Scientist: The target is a SAP domain-containing protein from Ammoniphilus oxalaticus, possibly just one domain of it. The site spans strands, loops and a little helix.

Target sequence: MVEVKVKNFPVRYLDNRYLAGDEFVMNKEHVNDSLVEIIGEVETDISKMTVAELKEFAATKGIDLTGVDKKDEILTVIQSHIEPDEQEQ

Starting nanobody, numbered sequentially along its chain: QVQLQESGGGLVQAGGSLRLSCAASGTISSIDMIGWYRQAPGKERELVAGILNDGAPGYADSVKSRFTISRDNAKNTVYLQMNSLKPEDTAVYYCAAIPEYGLAPLYWGQGTQVTVSS

In silico complex, binder last:
Amino acid sequence: MVEVKVKNFPVRYLDNRYLAGDEFVMNKEHVNDSLVEIIGEVETDISKMTVAELKEFAATKGIDLTGVDKKDEILTVIQSHIEPDEQEQ
Amino acid sequence: QVQLQESGGGLVQAGGSLRLSCAASGTISSIDMIGWYRQAPGKERELVAGILNDGAPGYADSVKSRFTISRDNAKNTVYLQMNSLKPEDTAVYYCAAIPEYGLAPLYWGQGTQVTVSS
Repeated sequence: MVEVKVKNFPVRYLDNRYLAGDEFVMNKEHVNDSLVEIIGEVETDISKMTVAELKEFAATKGIDLTGVDKKDEILTVIQSHIEPDEQEQ
Repeated sequence: QVQLQESGGGLVQAGGSLRLSCAASGTISSIDMIGWYRQAPGKERELVAGILNDGAPGYADSVKSRFTISRDNAKNTVYLQMNSLKPEDTAVYYCAAIPEYGLAPLYWGQGTQVTVSS
């Protein structure tokens, strides 16, 4: 997720209306440089997302959620893909 | 799928006016914004005016106060009224549609030439 600032043109993102100069957080893959400017990166707190939002988030990351419907299980799968094991065992 | 059809381009003297139209059809309920882009020869395409599905407009600084974007929801048509035209406004003008979950344009019209003579 990235923090963005609206340039000259109003935007609607996930049913919220934002005007020029407003700052909000959006999916980096949805950024249009003509409409918004990235002003920072935000660590995503996926625990506050709905199941629907988590499924969309997982799809953008290529994470397979087949057979996983409960929020806690979805979070566990996503978190295992976000933080790859780079340490020795 | 969304189809966009532009009209209203042409040749006009500096200081004159043109009105561009962009008729949208297809699955337009998924479109959050319709924008007018322009591209002069040798330059990158730039967004000059945009309007949300609720009618909120925005303009690039280079055209602010001279251009007015509006929409007729009953006709699914967006208009760009271009006043006080300058030779620098000479470009191909494209209508573009931005879907609900992306801010990137997904659908483009064919373009209409606007030429402003001095």

Colleague: Nothing here is measured; the structures and outcomes are all computed predictions.

Scientist: How does Met33→Asn, Ala56→Glu and Gly102→Asn stack up against the start?

Colleague: Ahead on predicted binding, so it becomes the reference, the best design so far, on which new mutations are made. The start has no reliable placement on the target. Now Asn33 in CDR1 hydrogen-bonds to the backbone of target Arg12, and Asn102 in CDR3 rests against target His30. Glu56 in CDR2 forms a salt bridge with target Arg17 and lies against its Pro10 and Leu19. All three loops gain contacts, so no single mutation gets the credit.

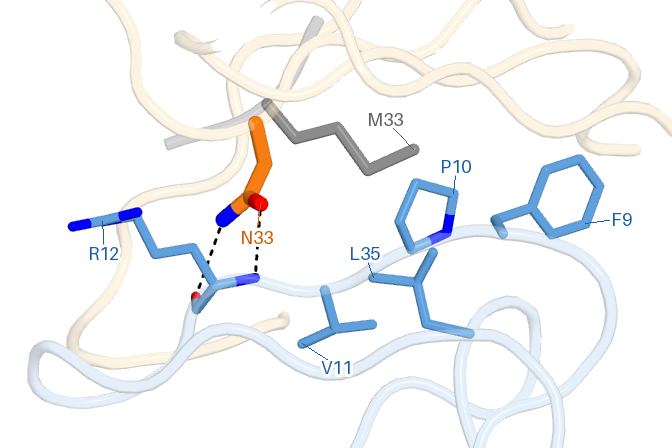
Met33→Asn near target Val11 and Arg12, with the old side chain gray, the new one orange and target residues blue. In every panel, a dashed line is a polar contact in that particular model; a bond that most other predictions lack is treated as absent in the text.

Scientist: True or false: Tyr101→His with Leu103→Thr strengthens binding.

Colleague: False; predicted binding weakens, and the reference stays. In its CDR3, both residues hydrogen-bond through their backbones to target His30, and Leu103 nestles among target Val11, Tyr13, Met26 and Leu35. The variant cannot be placed reliably. Small, polar threonine probably suits that hydrophobic patch poorly.

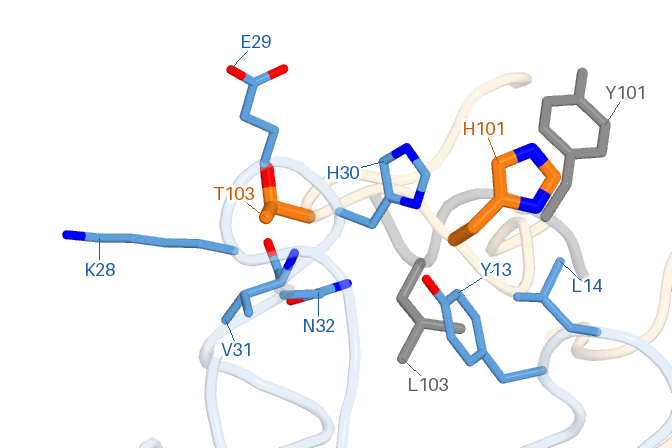
Leu103→Thr and Tyr101→His overlaid on the reference pose, near target Tyr13, His30 and Asn32.

Scientist: With Asn33→Gly and Tyr101→His, would the binder hold on more firmly?

Colleague: No, less firmly in the model. His101 keeps the backbone bond to target His30, but Gly33 has no side chain to bond with target Arg12. Binder Glu100 also loses its bonds to target Leu14 and Asp15, and Ile98 leaves target Leu35, though Leu103 gains target Val36. Losing those hydrogen bonds may explain the decline.

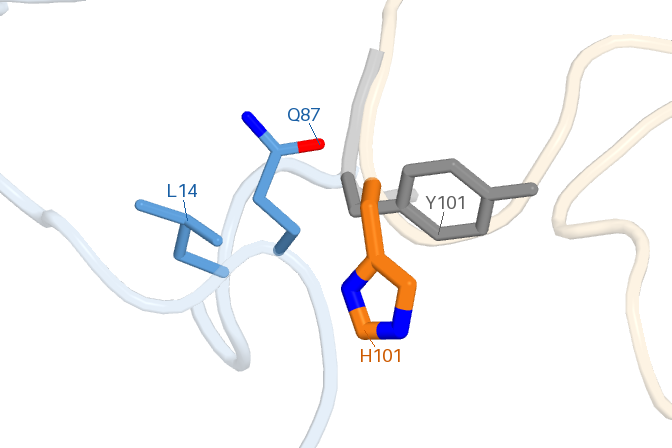
Tyr101→His with target Leu14 and Gln87.

Scientist: How does Leu52→Gly with Asp54→Asn compare with the reference?

Colleague: Far behind in predicted binding, with no dependable pose. In the reference's CDR2, Leu52 covers target Pro10 and Val11, while Asp54 pairs with target Arg17. Glycine removes the hydrophobic surface and asparagine removes the charge, and either loss could matter.

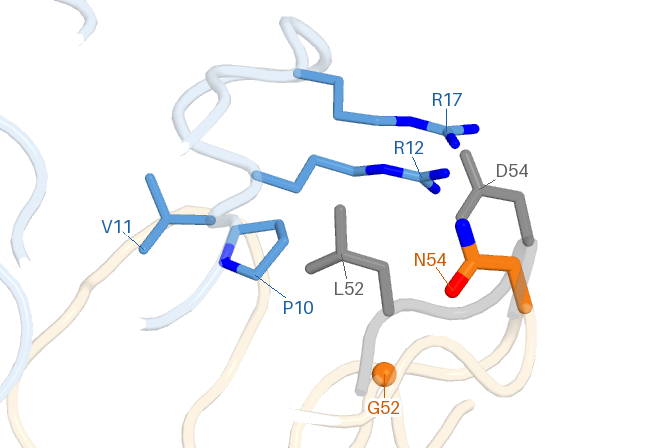
Leu52→Gly and Asp54→Asn with target Pro10, Val11 and Arg17.

Scientist: True or false: Asn33→Asp, Gly50→Glu and Tyr59→Ile improve binding.

Colleague: False; it is predicted to weaken. Asp33 trades the bond to target Arg12's backbone for a salt bridge, and binder Ile31, Asn53 and Glu100 gain interactions with that arginine. Glu50 presses on target Phe9, which glycine only grazes. However, binder positions 59 and 61 lose their hydrogen bonds to target Asn8, Asp32 leaves target Arg12, and Ile98 leaves target Leu35. The added salt bridges apparently don't compensate.

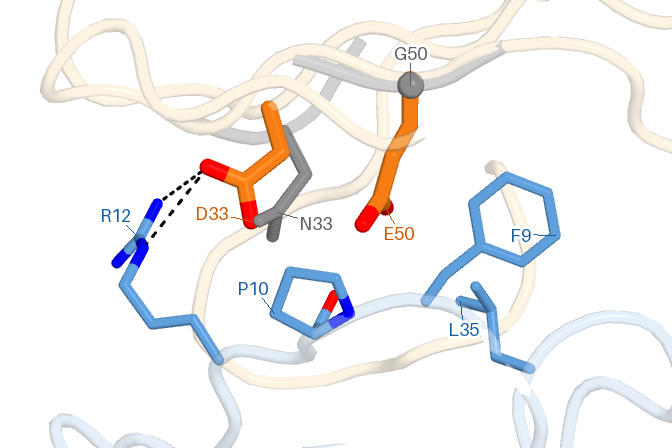
Asn33→Asp and Gly50→Glu near target Phe9 and Arg12, with the old binder overlaid on the new pose.

Scientist: Would Gly50→Tyr, Asn102→Asp and Leu103→Val give a firmer hold?

Colleague: No, a far weaker one is predicted, and no clear pose emerges. Tyrosine may crowd target Phe9, aspartate puts a charge where neutral Asn102 meets target His30, and valine may not reach as far into the hydrophobic patch. This round can't separate those possibilities.

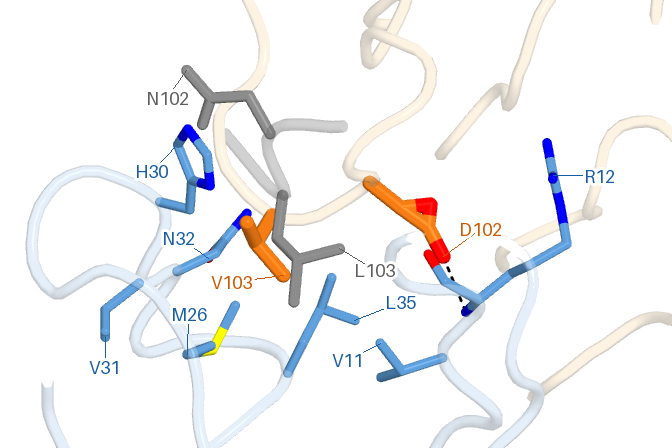
Leu103→Val and Asn102→Asp with target Val11, Met26, His30 and Leu35.

Scientist: Where does Tyr59→Phe with Leu103→Ile stand against the reference?

Colleague: Behind it on modelled binding, and its placement is uncertain. Tyr59 bonds to target Asn8 through its backbone, which phenylalanine could also do, so that contact offers no explanation. Isoleucine branches closer to the backbone than leucine, perhaps disturbing the fit in the patch or the backbone bonds to target His30 and Asn32.

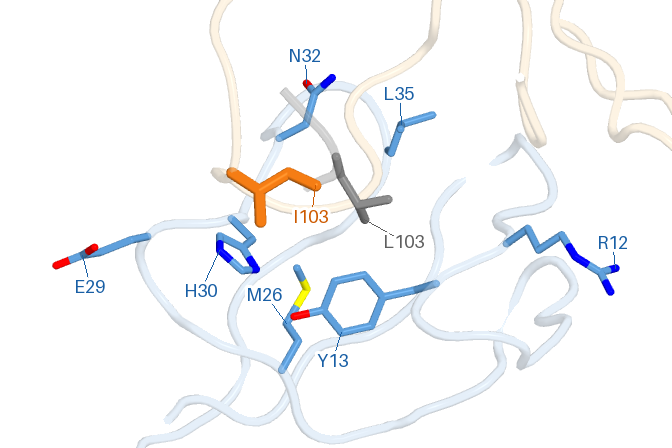
Leu103→Ile overlaid on the reference pose, near target Tyr13, Met26 and Leu35.

Scientist: True or false: Leu52→Asn with Tyr101→Ala tightens binding.

Colleague: False; computed binding weakens, with no trustworthy pose. Polar asparagine seems a poor substitute for leucine against target Pro10 and Val11. Alanine could still make the backbone bond to target His30, but losing the ring might alter the shape of CDR3.

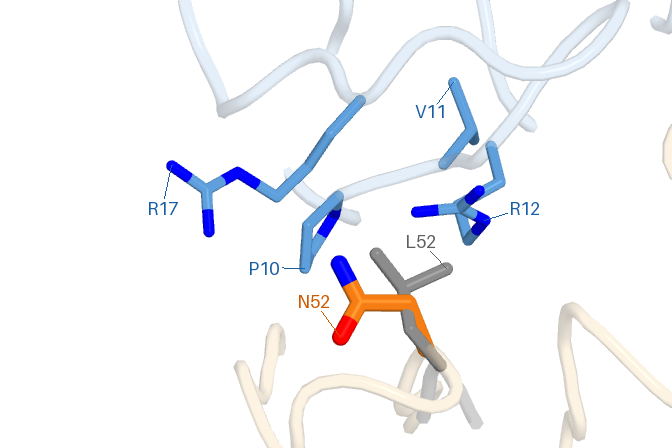
Leu52→Asn with target Pro10, Val11 and Arg17.

Scientist: With Pro57→Ala and Glu100→Arg, would the binder grip more firmly?

Colleague: Yes, more firmly by prediction, and this becomes the reference. Position 57 only brushes target Pro10 either way. Glu100 sits near the target's equally negative Asp15, a repulsion that arginine removes. Arg100 keeps the backbone-to-backbone bond with target Leu14 and adds packing there, while binder Leu52 gains target Arg17. Those gains may outweigh losing glutamate's other hydrogen bonds and placing a positive charge near target Arg12.

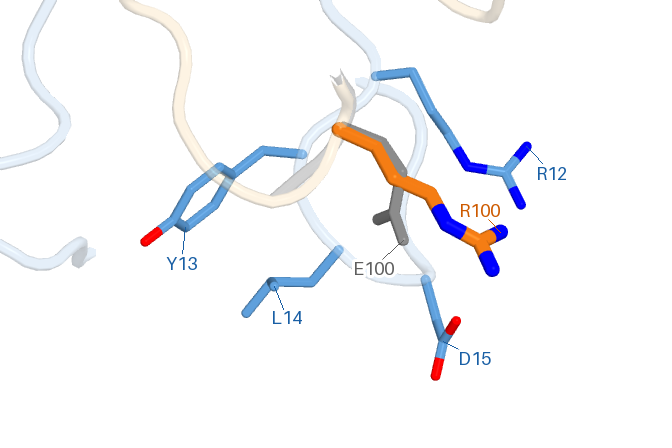
Glu100→Arg with target Arg12, Leu14 and Asp15.

Scientist: How does Glu56→Gly with Arg100→Val measure up?

Colleague: Behind the new reference on predicted binding. Gly56 gives up the salt bridge to target Arg17 and the contact with target Leu19. Val100 keeps the backbone bond to target Leu14 but no longer leans on it, and binder Leu103 loses target Leu35. Binder Asp32 gains a salt bridge to target Arg12, and Asp54 packs against target Arg17, seemingly too little in return.

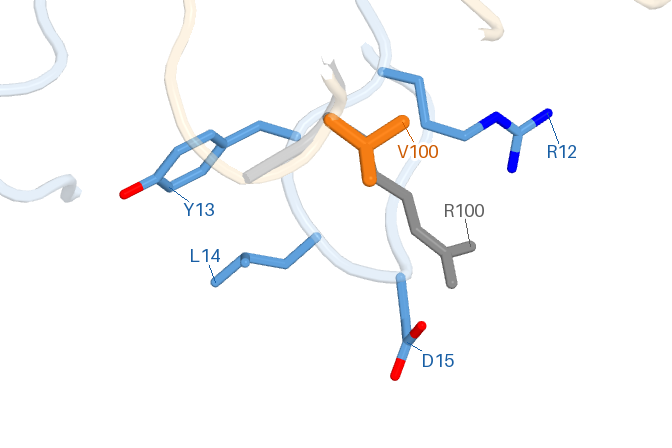
Arg100→Val with target Arg12, Tyr13 and Leu14.

Scientist: True or false: Gly58→Phe with Tyr59→Val strengthens binding.

Colleague: False; predicted binding falls sharply, and the binder has no settled position. Gly58 skims target Asn8, Phe9 and Pro10, so a ring may not fit there. Pushing that stretch away could also break binder residue 59's backbone bond to target Asn8.

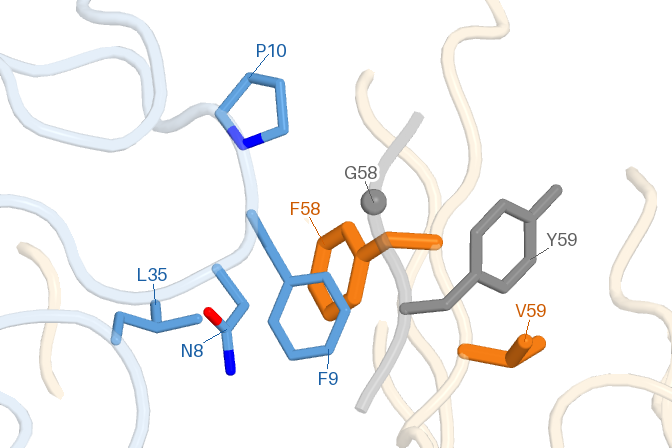
Gly58→Phe and Tyr59→Val with target Asn8, Phe9 and Pro10.

Scientist: Would Gly58→Asp, Tyr59→Ala and Tyr101→Gly hold the target more firmly?

Colleague: No, far less firmly in the model, with no reliable pose to inspect. Aspartate brings bulk and charge to the close approach beside target Phe9. Removing both tyrosine rings might also loosen the segments that bond to target Asn8 and His30.

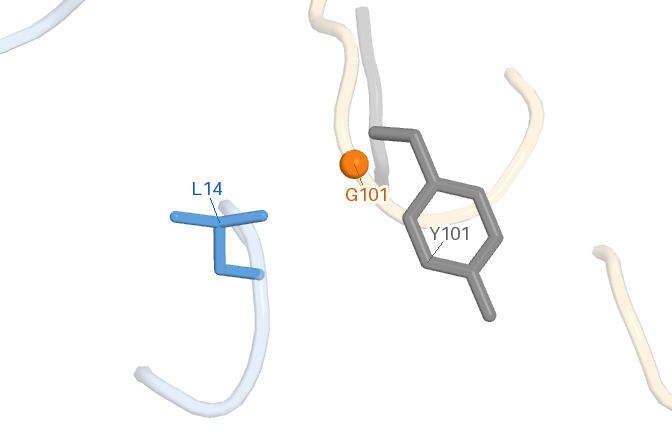
Tyr101→Gly with target Leu14.

Scientist: How do Asp32→Glu, Gly58→Thr and Arg100→Lys fare against the reference?

Colleague: Far behind on computed binding, and the pose is uncertain. Binder Asp32 and Arg100 both lie against target Arg12, and their replacements preserve charge while changing shape. Crowding at binder position 58 is again plausible, though it isn't isolated.

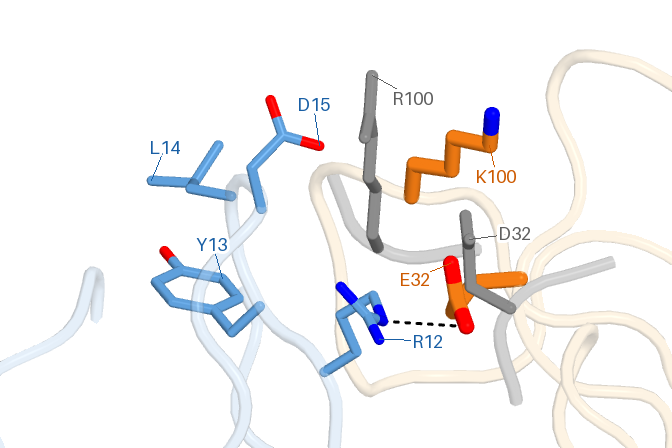
Arg100→Lys and Asp32→Glu with target Arg12, Leu14 and Asp15.

Scientist: True or false: Asp32→Glu with Tyr101→Pro improves binding.

Colleague: False; it is predicted to be much weaker. Pro101 loses the backbone bond to target His30, perhaps because proline restricts the backbone and lacks an amide hydrogen. Binder Asn33 and Arg100 stop packing against target Arg12, and Tyr37 loses its bond to target Asn32. The decline comes despite new salt bridges from Glu32 and Asp54 to target Arg12, and from Arg100 to target Asp15.

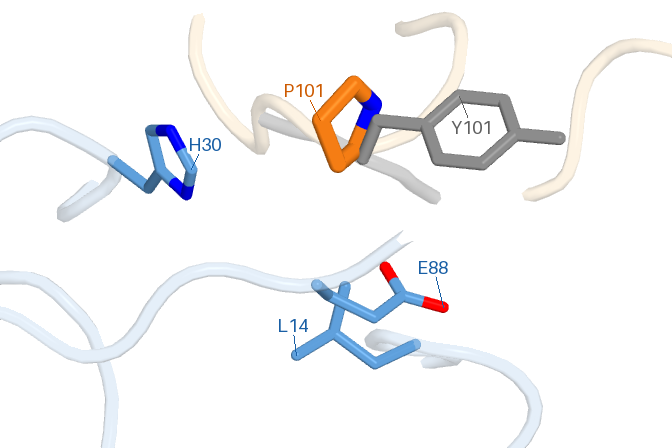
Tyr101→Pro with target Leu14, His30 and Glu88.

Scientist: With Asp32→Gly and Gly58→Asn, would the hold be firmer?

Colleague: No, it is expected to be far looser, with no convincing placement. Gly32 lacks the side chain that meets target Arg12. Asparagine joins phenylalanine, aspartate and threonine in faring badly at binder position 58, which suggests a need for glycine's small size or flexibility, although each comes with other mutations.

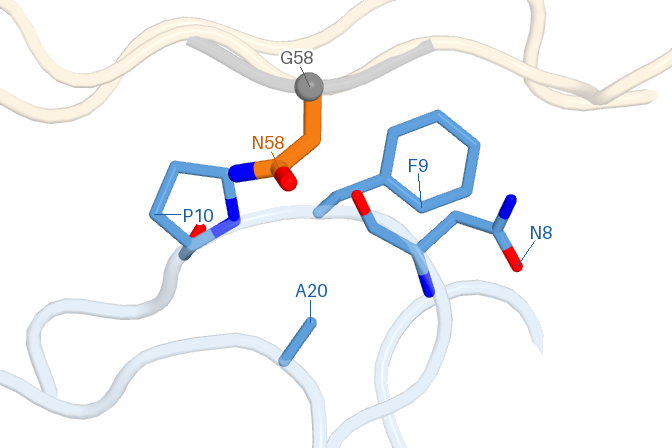
Gly58→Asn overlaid on the reference pose, near target Asn8, Phe9 and Pro10.

Scientist: How does Pro105→Leu with Leu106→Val stack up?

Colleague: Far ahead on predicted binding, so both are kept. A light touch on target Asn32 passes from CDR3 position 105 to 106, and the binder's framework Tyr37 switches its hydrogen bond from target Asn32 to Ser34. Such small shifts don't explain so large a gain. The loop may simply adopt a more favorable shape.

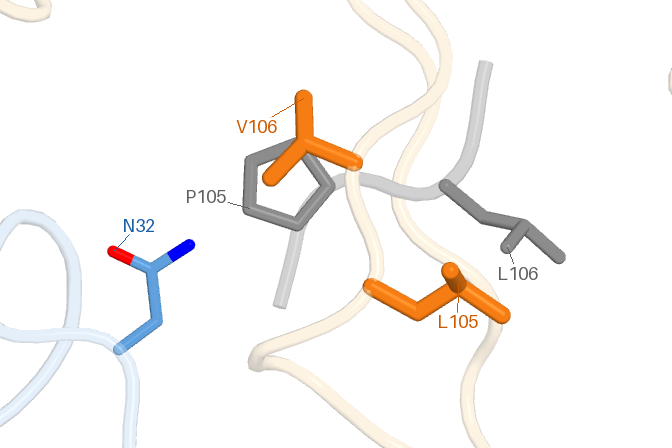
Pro105→Leu and Leu106→Val with target Asn32.

Scientist: Which design is best overall?

Colleague: That one, predicted to bind far better than the start. It carries Met33→Asn, Ala56→Glu, Pro57→Ala, Glu100→Arg, Gly102→Asn, Pro105→Leu and Leu106→Val.

Final sequence: QVQLQESGGGLVQAGGSLRLSCAASGTISSIDNIGWYRQAPGKERELVAGILNDGEAGYADSVKSRFTISRDNAKNTVYLQMNSLKPEDTAVYYCAAIPRYNLALVYWGQGTQVTVSS

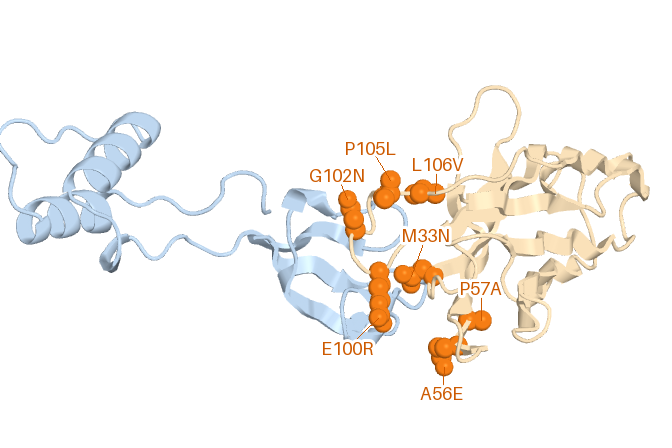
The final complex, with the target pale blue, the binder pale orange and side chains that differ from the start as orange spheres.

Scientist: So what does this target want from a binder?

Colleague: The predictions favor a CDR3 with leucine at 103 in the patch of target Val11, Tyr13, Met26 and Leu35, and backbone bonds to target Leu14, His30 and Asn32. The preferred loop also has Arg100, Tyr101 and Asn102, with Leu105 and Val106 as a pair.

In CDR2, they favor hydrophobic Leu52 against target Pro10 and Val11, acidic Asp54 and Glu56 beside target Arg17, and Gly58 with Tyr59 near target Asn8. In CDR1, Asp32 and neutral Asn33 meet target Arg12. The framework contributes too: Tyr37 bonds to target Ser34, Asp61 bonds to target Asn8, and Leu47 covers target Phe9 and Leu35.

Since the mutations come in groups, each preference is an inference. The predictions argue against adding a side chain at binder position 58, replacing Leu52, Tyr59, Tyr101 or Leu103, or giving up backbone hydrogen bonds and close packing for extra salt bridges.